# Reshaping a minibinder against CheD

The target was the chemoreceptor glutamine deamidase CheD from Halobacteriovorax.

Target sequence: MVSSRIVRVNIGEVKVGRGEELLKATLGSCVGISFFDTINKKCALAHCLLPESHEGYGIGAKYVNQAVESLVALMKVRDRDQREFIVSYAGGANMMGQIKLDKNNEIGERNLSALKLILKKYHFRVKEFDSGKNYGRQMSIDCKTGEVEVTRLAS

Starting binder: MKVDYKKLFKDVKKLAKKNKDEKDMDKVVEKFKKFIKDAIKKAGLEDEDVEDFAEQYKEAAGLELLAFNPNATEKDLDRLLED

In silico complex, binder last:
Amino acid sequence: MVSSRIVRVNIGEVKVGRGEELLKATLGSCVGISFFDTINKKCALAHCLLPESHEGYGIGAKYVNQAVESLVALMKVRDRDQREFIVSYAGGANMMGQIKLDKNNEIGERNLSALKLILKKYHFRVKEFDSGKNYGRQMSIDCKTGEVEVTRLAS
Amino acid sequence: MKVDYKKLFKDVKKLAKKNKDEKDMDKVVEKFKKFIKDAIKKAGLEDEDVEDFAEQYKEAAGLELLAFNPNATEKDLDRLLED
């Protein structure tokens, strides 16, 4: 990666990039969702914490459903052939490991399930990267090439 | 550099349990923010690892706060994440 400018996408954020930008997120139980516009070479990355909200919300990524709607809006998917977009995702770990089941231990799984269900309503080209399990990851998308990299955090 | 995630999640869960009955969410959020700041400082991480560590701490703290304190709302989580 030569001369990339790293742009961190924090929890609850969604950011759009292009050119030399590399969008990056560190994921535990959160899900990272990237969009790549293969025609205009524009990318986005969302960093989602919670599965769904049914209340009104603006642009953002705190919830998986909010994030997908925000990505669709920010990437101007309406009136486009959705197959021009590659949607990639990763994360959704159970970071507690040995901890007995409680609602927070299942958040990662719930985030992934919500995302998969939502994406079935669209016709994007979808790629699943390293997801679930019990370790953290870094996810990045290179806005010049659309290449997604997901690497396990050292432990 | 090795991050001790088992200790991180254990300590965050303890803090959440200690504050499960507190009704003053300003006080609770500030305790969590201070806890995170102290943990980052104590870890002695390189600058680029600090941001990753801080994000994982905030995630864990926010989720445990919501799980253990019935007075906590998602707005309190937002306040925790803003820094």
């Amino acid at each position: 990666m030569v001369s990339s400018r790293i742009v961190r996408v924090n929890i609850g954020e969604v950011k759009v990039g292009r050119g030399e930008e590399l969008l990056k997120a560190t994921l535990g139980s959160c899900v990272g969702i990237s969009f790549f516009d293969t025609i205009n070479k524009k990318c986005a990355l969302a960093h989602c914490l919670l599965p769904e909200s049914h209340e009104g919300y603006g642009i953002g990524a705190k919830y998986v459903n909010q994030a997908v709607e925000s990505l669709v809006a920010l990437m101007k998917v309406r009136d486009r052939d959705q197959r021009e977009f590659i949607v990639s995702y990763a994360g959704g770990a159970n970071m507690m490991g040995q901890i007995k089941l409680d609602k927070n231990n299942e958040i990662g799984e719930r985030n992934l399930s919500a995302l998969k269900l939502i994406l079935k309503k669209y016709h994007f080209r979808v790629k699943e990267f390293d997801s679930g399990k019990n370790y953290g990851r870094q996810m990045s998308i290179d806005c010049k090439t659309g290449e997604v990299e997901v690497t396990r955090l050292a432990s | 550099m090795k991050v001790d995630y088992k200790k991180l999640f254990k300590d965050v869960k303890k803090l959440a349990k200690k504050n499960k009955d507190e009704k003053d969410m300003d006080k609770v959020v500030e305790k969590f923010k201070k806890f995170i700041k102290d943990a980052i400082k104590k870890a002695g991480l390189e600058d680029e690892d600090v941001e990753d560590f801080a994000e994982q701490y905030k995630e864990a703290a926010g989720l445990e706060l919501l799980a253990f304190n019935p007075n906590a709302t998602e707005k309190d989580l937002d306040r925790l994440l803003e820094d």

All the structures and outcomes that follow were computed from models of the binding interface, and none was measured.

## Helix 1 and the target's methionine loop

We began on the binder's first helix with K6→S, which was predicted to be tolerated. Neither lysine nor serine kept a lasting hold on the target, so there was probably little to gain or lose. The starting design remained our baseline, the best design so far and the one each new variant had to beat.

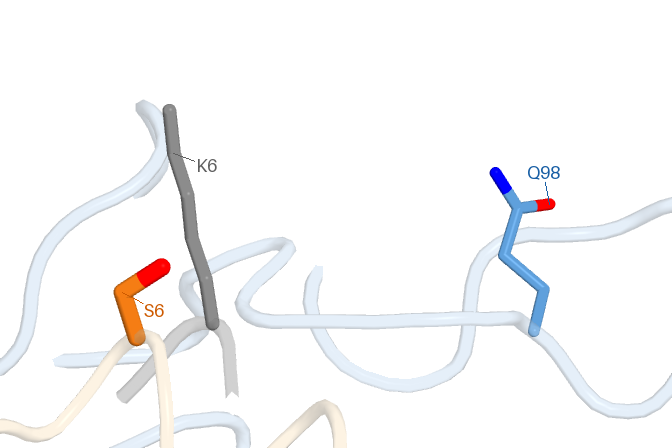
K6→S is shown near target Q98, with the old side chain in gray, the new one in orange and the target in blue. In every panel, a dashed line is a polar contact in that particular model; some don't hold up in repeat predictions, and the text doesn't count them.

Round 2 combined F9→K + L63→F + E74→L, and the prediction was that this would be damaging. In the baseline, F9 rested against target M95 and M96, L63 made a backbone hydrogen bond with target N104, and E74 hydrogen-bonded to target Y63. Leucine could not have supplied that last bond, but the variant had no reliable placement, so the cause stayed open.

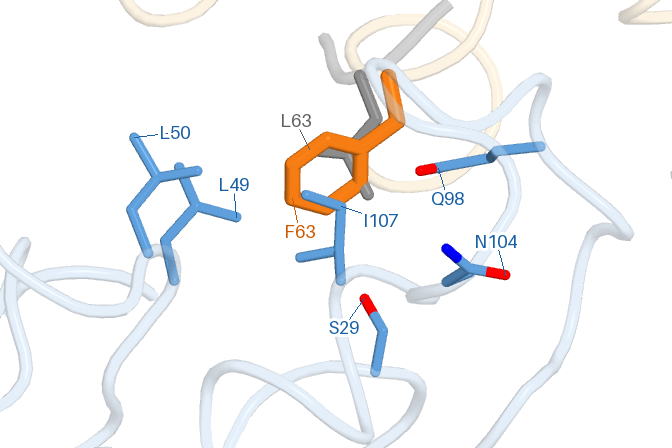
L63→F is shown among target L49, L50, N104 and I107.

In round 3, E51→Y + E59→K + D78→E was also predicted to be damaging. Binder E51 and D78 had formed salt bridges with target R8 and K62, respectively, while E59 had hydrogen-bonded to the target backbone at S29 and C30. Reversing the charge at 59 was a plausible culprit, although the mutations came together and the resulting pose was uncertain.

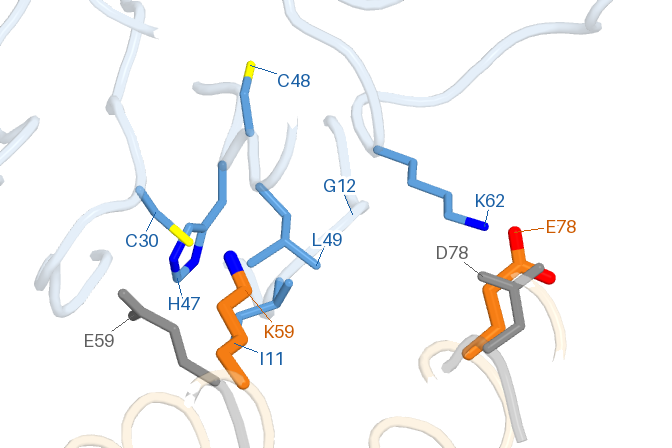
E59→K + D78→E, laid onto the earlier design's pose, appears with target I11, C30, L49 and K62.

Round 4 tried F9→E alone, and it was predicted to be advantageous. Where phenylalanine had leaned on the two target methionines, glutamate only grazed target M96, G97 and Q98, and binder Y5 took up contact with M95. Perhaps this edge of the interface suited a flexible polar residue, but the contacts did not clearly explain the gain. E9 entered the baseline.

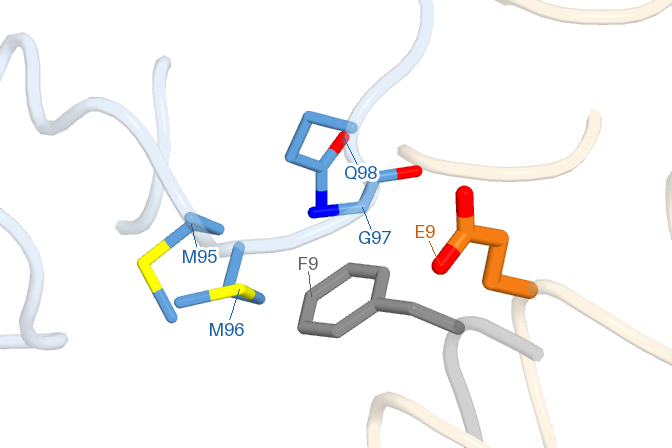
F9→E is shown beside target M95, M96, G97 and Q98.

## Helix 3 and the surface around target T26

Next came Q56→M + E74→D, on helices 3 and 4, a pair predicted to be advantageous. Glutamine 56 had only brushed target T26, whereas methionine lay against T26, G28 and L153. A flexible, nonpolar side chain plausibly filled that space better. Meanwhile, binder position 74 traded a salt bridge with target K62 for a hydrogen bond to Y63. We could not divide the credit, and both mutations were carried forward.

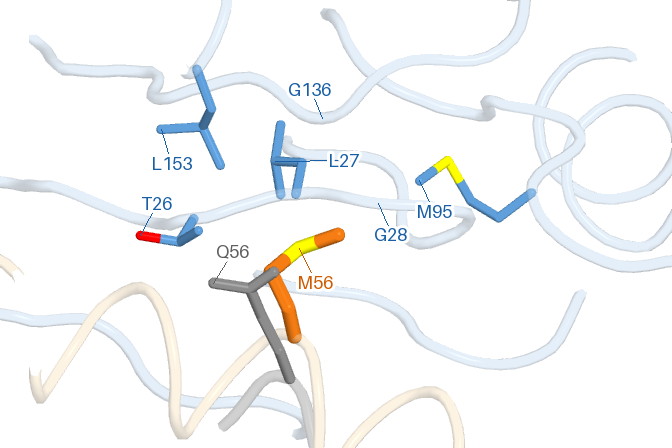
Q56→M is shown with target T26, L27, G28, M95 and L153.

Round 6 made a single charge reversal, E55→K, and the predicted effect was severely damaging. The glutamate had sat against target N10 and hydrogen-bonded to the backbone of I11. With lysine, the binder could not be placed with confidence. A lysine side chain cannot accept a hydrogen bond, and it would also have brought positive charge near target R8, so either effect may have contributed.

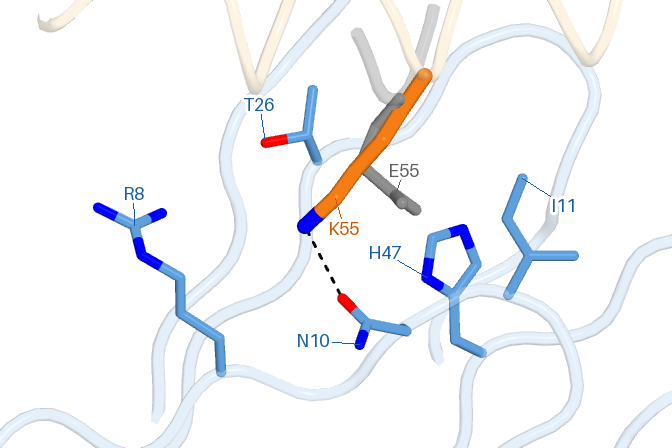
E55→K is shown near target R8, N10 and I11.

## The binder's N-terminus and the target's S29 loop

K2→E, in round 7, was predicted to be tolerated. This residue, in the binder's opening loop, touched the target's terminal S155 whichever charge it carried, which suggested that charge mattered little there. The baseline kept its lysine.

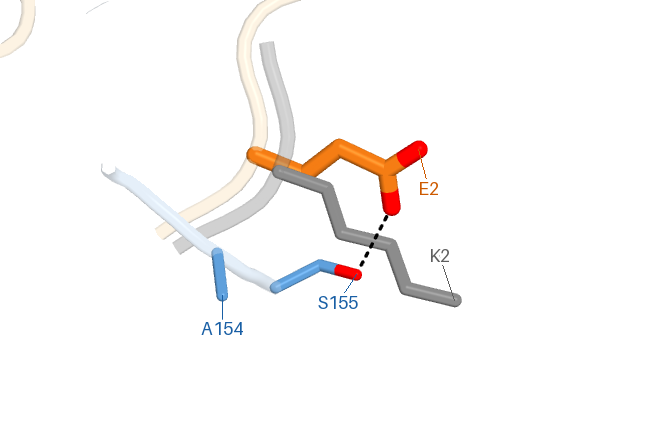
K2→E is shown beside target A154 and S155.

For M1→Y + E59→Y in round 8, the prediction was heavily damaging. Binder M1 had touched target L153, and E59 had nestled against target G28, S29 and C30, hydrogen-bonding to the loop's backbone and to the serine side chain. A compact carboxylate can gather such bonds in a way that a bulky tyrosine cannot. That was a likely explanation, though no dependable pose emerged and M1→Y was never tested alone.

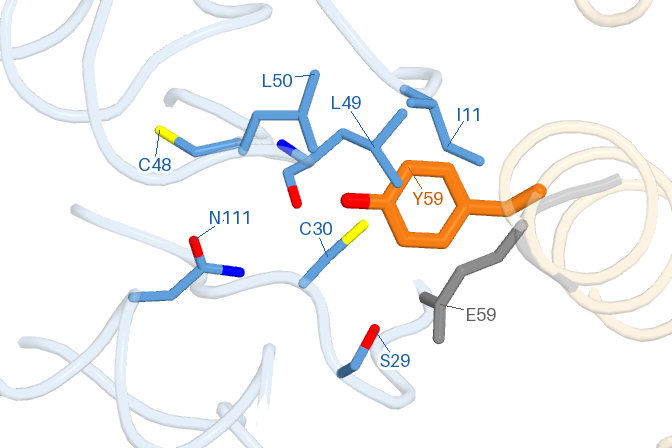
E59→Y, laid onto the earlier design's pose, appears with target I11, S29, C30 and L49.

Round 9 paired E59→M with D74→E and was likewise predicted to be severely damaging. Again the binding geometry was unresolved. Binder D74 had hydrogen-bonded to target Y63, but glutamate had served at that position in earlier baselines. Suspicion therefore fell on methionine 59, which offered a similar reach to glutamate without the oxygens that engaged the target loop.

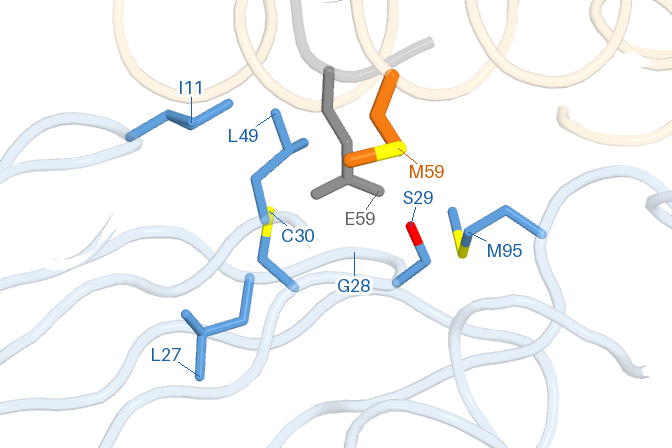
E59→M is shown against target G28, S29 and C30.

## Along the length of helix 3

At the far end of helix 3, round 10 introduced A67→E, which was predicted to be tolerated. Alanine had scarcely reached target N104. Glutamate formed a salt bridge with target K103 but also came close to the negatively charged D102, so attraction and repulsion may have cancelled. The baseline did not change.

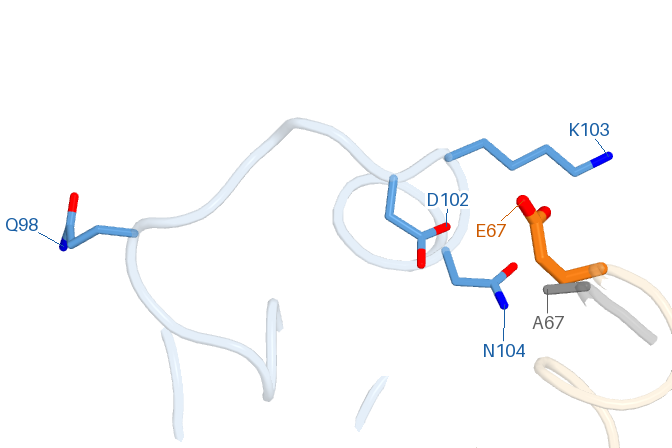
A67→E is shown near target D102, K103 and N104.

Round 11, E9→K + E51→R + D52→A, came out as damaging in the prediction. Binder K9 still lay against target M96, but R51 replaced a salt bridge to target R8 with a meeting of two positive charges. Alanine 52 gave up its own bridge to R8, along with hydrogen bonds to target T26 and Q138. The simplest reading was that the target arginine favored acidic neighbors.

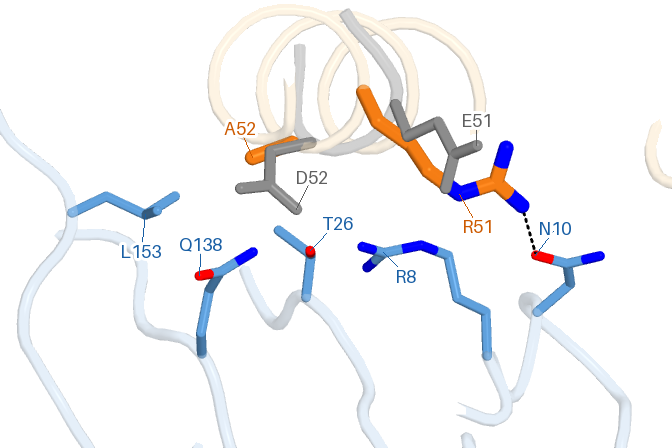
E51→R + D52→A is shown with target R8, T26 and Q138.

Then came E55→Q + A67→E, predicted to be advantageous. Glutamine 55 preserved the contact with target N10 and the hydrogen bond to the I11 backbone, so that bond evidently needed no charge. Binder E67 again sat near target D102, while E59 gained contact with target L49 and E51 lost its salt bridge to target R8. Since A67→E alone had made no difference, the gain probably came from Q55 or from the combination. Both joined the baseline.

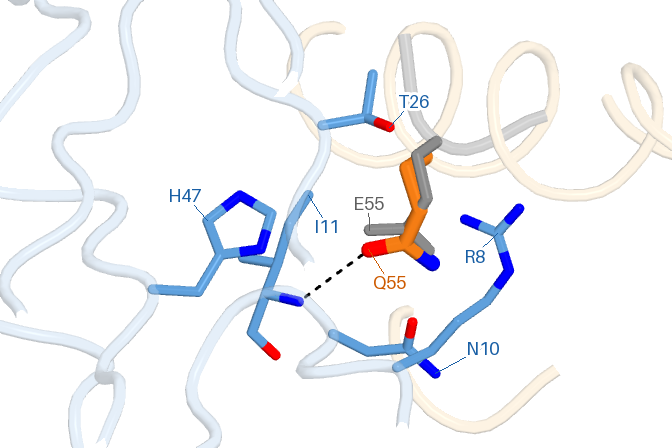
E55→Q is shown beside target R8, N10 and I11.

Round 13 put aromatic rings along helix 3 with L63→F + E64→F + L66→Y, and this was predicted to be damaging. Leucine 63 had touched both L49 and I107 on the target, whereas phenylalanine kept only I107. Binder position 64 exchanged a hydrogen bond to target N104 for contact with M96, and Y66 settled against target L50. The added bulk apparently did not repay what was lost, though no single ring could be blamed.

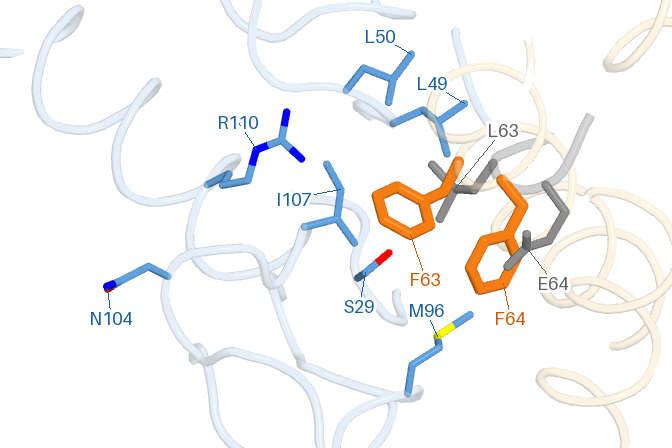
L63→F + E64→F is shown among target L49, M96, N104 and I107.

## The contact face and the scaffold behind it

In round 14, the models judged E9→R + M25→L + F68→N advantageous. Arginine 9 kept the contact with target M96 and removed a negative charge that had lain near target D102, which may have helped. Binder positions 25 and 68 had no persistent target contact before or after, so any contribution from them was presumably indirect. All three were carried forward.

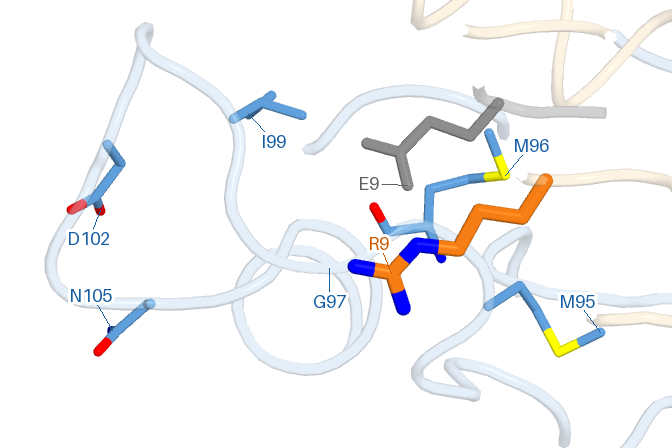
E9→R is shown with target M95, M96 and D102.

L8→I + M56→S + L77→A followed, with a predicted outcome that was strongly damaging. Binder L8 had made no regular contact with the target, but M56 had covered target T26 and G28, and L77 on helix 4 had rested on target L49 and K62. Shrinking both probably removed useful nonpolar surface, although there was no trustworthy pose to confirm it.

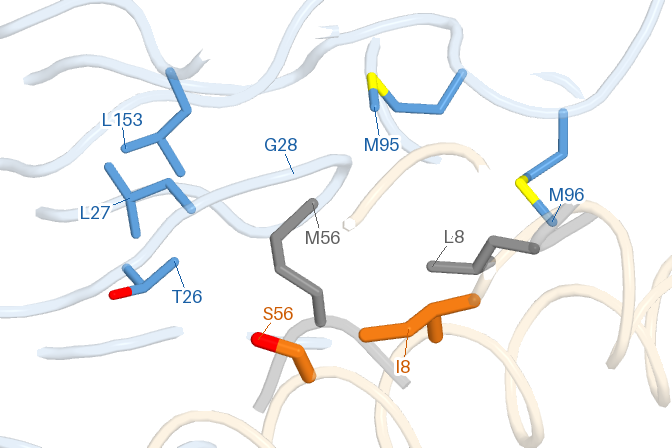
L8→I + M56→S is shown with target T26, G28, M95 and L153.

Round 16 tested E51→D + Q55→L, which was predicted to be highly damaging. Aspartate 51 made a salt bridge with target R8 but lacked the glutamate's hydrogen bond to N10. Leucine 55 touched target N10 and I11 yet could not hydrogen-bond to the I11 backbone. Covering a polar backbone group without giving it a partner is often costly, and that may have happened here.

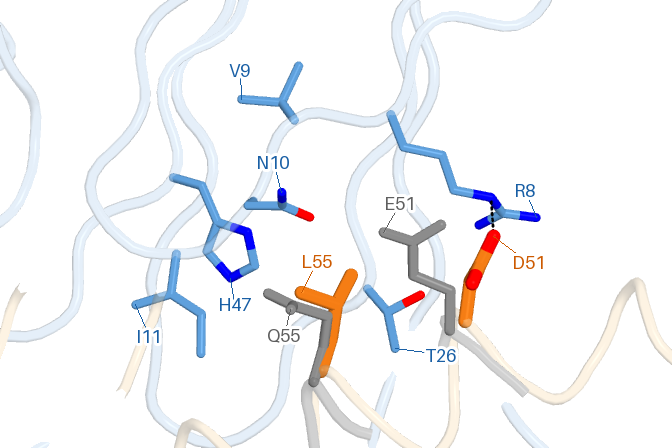
E51→D + Q55→L is shown near target R8, N10 and I11.

Back on helix 1, R9→K was predicted to be tolerated in round 17. Both long, positive side chains lay against target M96, so arginine's particular head group seemed unnecessary. R9 stayed in the baseline.

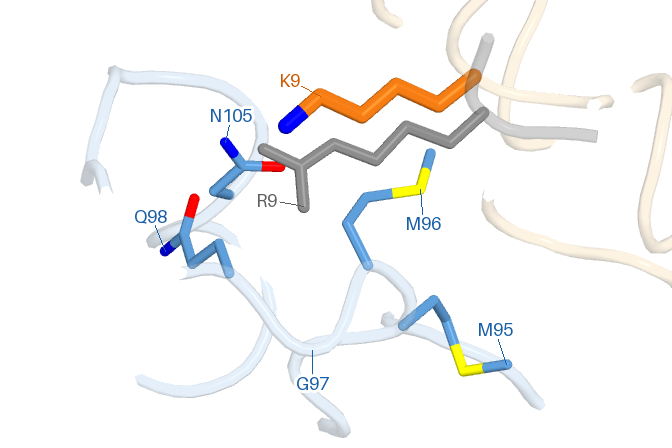
R9→K is shown beside target M95, M96 and G97.

Round 18 trimmed a helix 3 side chain with Y57→A, a mutation predicted to be advantageous. Neither residue engaged the target consistently, but contacts shifted elsewhere. Binder Y5 left target M95 and S155 for L153, binder R9 reached M95, and binder D52 gained contact with L153 as M1 lost it. Removing the ring may have let the helices settle differently against the target. A57 became part of the baseline.

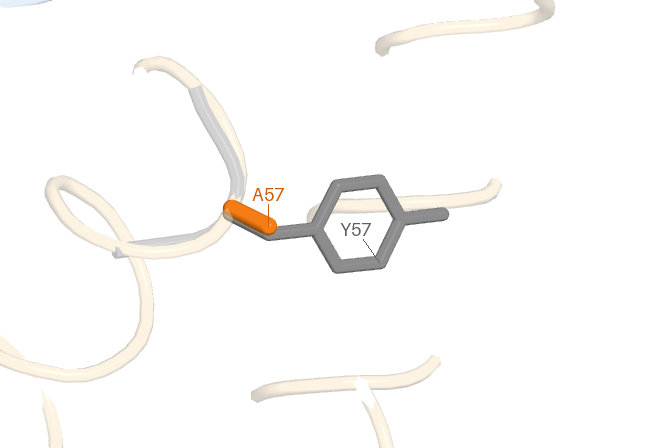
Y57→A is shown with no target residue close enough to be drawn.

In round 19, Q55→H + E64→I + E67→L was predicted to be severely damaging. Histidine 55 hydrogen-bonded to target N10 instead of the I11 backbone. Binder position 64 moved from target I99 to M96, and leucine 67 lost both the I99 contact and a hydrogen bond to the target backbone at L101. The missing backbone bonds were a reasonable explanation, though the mutations were not separated.

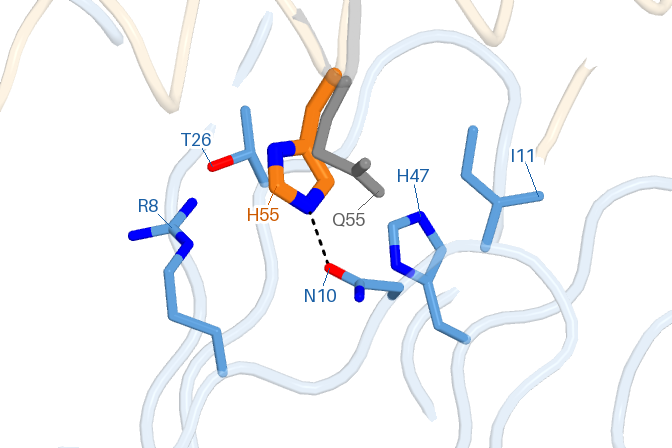
Q55→H is shown with target N10, I11 and T26.

## The whole interface

The best design was the baseline from round 18, predicted to be far better than the start. It carried F9→R + M25→L + E55→Q + Q56→M + Y57→A + A67→E + F68→N + E74→D.

Final binder: MKVDYKKLRKDVKKLAKKNKDEKDLDKVVEKFKKFIKDAIKKAGLEDEDVEDFAQMAKEAAGLELLENNPNATDKDLDRLLED

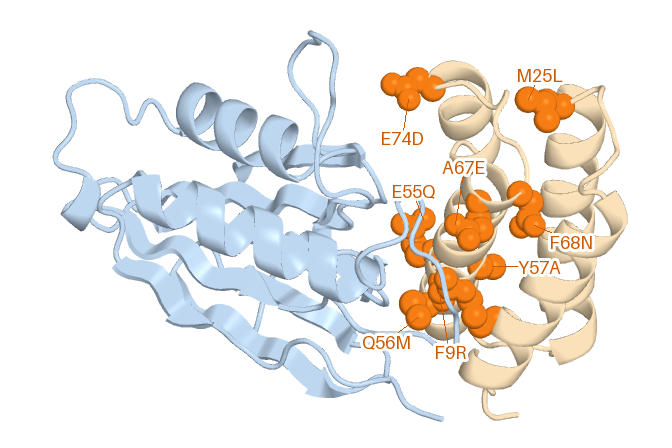
The final complex is shown with the target in pale blue, the binder in pale orange and the side chains that differ from the start as orange spheres.

So what did this target want? Above all, the predictions favored a helix 3 that offered hydrogen-bond partners to the target's backbone. That meant glutamate at binder position 59, facing target G28, S29 and C30, and glutamine at 55, facing target I11, with glutamate a workable alternative. They also favored acidic residues at binder positions 51 and 52 beside target R8, with D52 reaching target T26 and Q138 as well.

Around those polar anchors, the favored designs used aliphatic side chains: M56 over target T26 and G28, L63 between target L49 and I107, and L77 against target L49. On helix 4, D74 and D78 paired with target K62. Binder position 9 did well with a long, charged side chain, and position 57 with a small one, while positions 2 and 6 accepted the changes tried.

The predictions argued against lysine at binder position 55. With less certainty, because those mutations came in groups, they also disfavored replacing E59, putting leucine or histidine at 55, stripping the acids that faced target R8, shrinking M56 and L77, and crowding the far end of helix 3 with aromatic rings.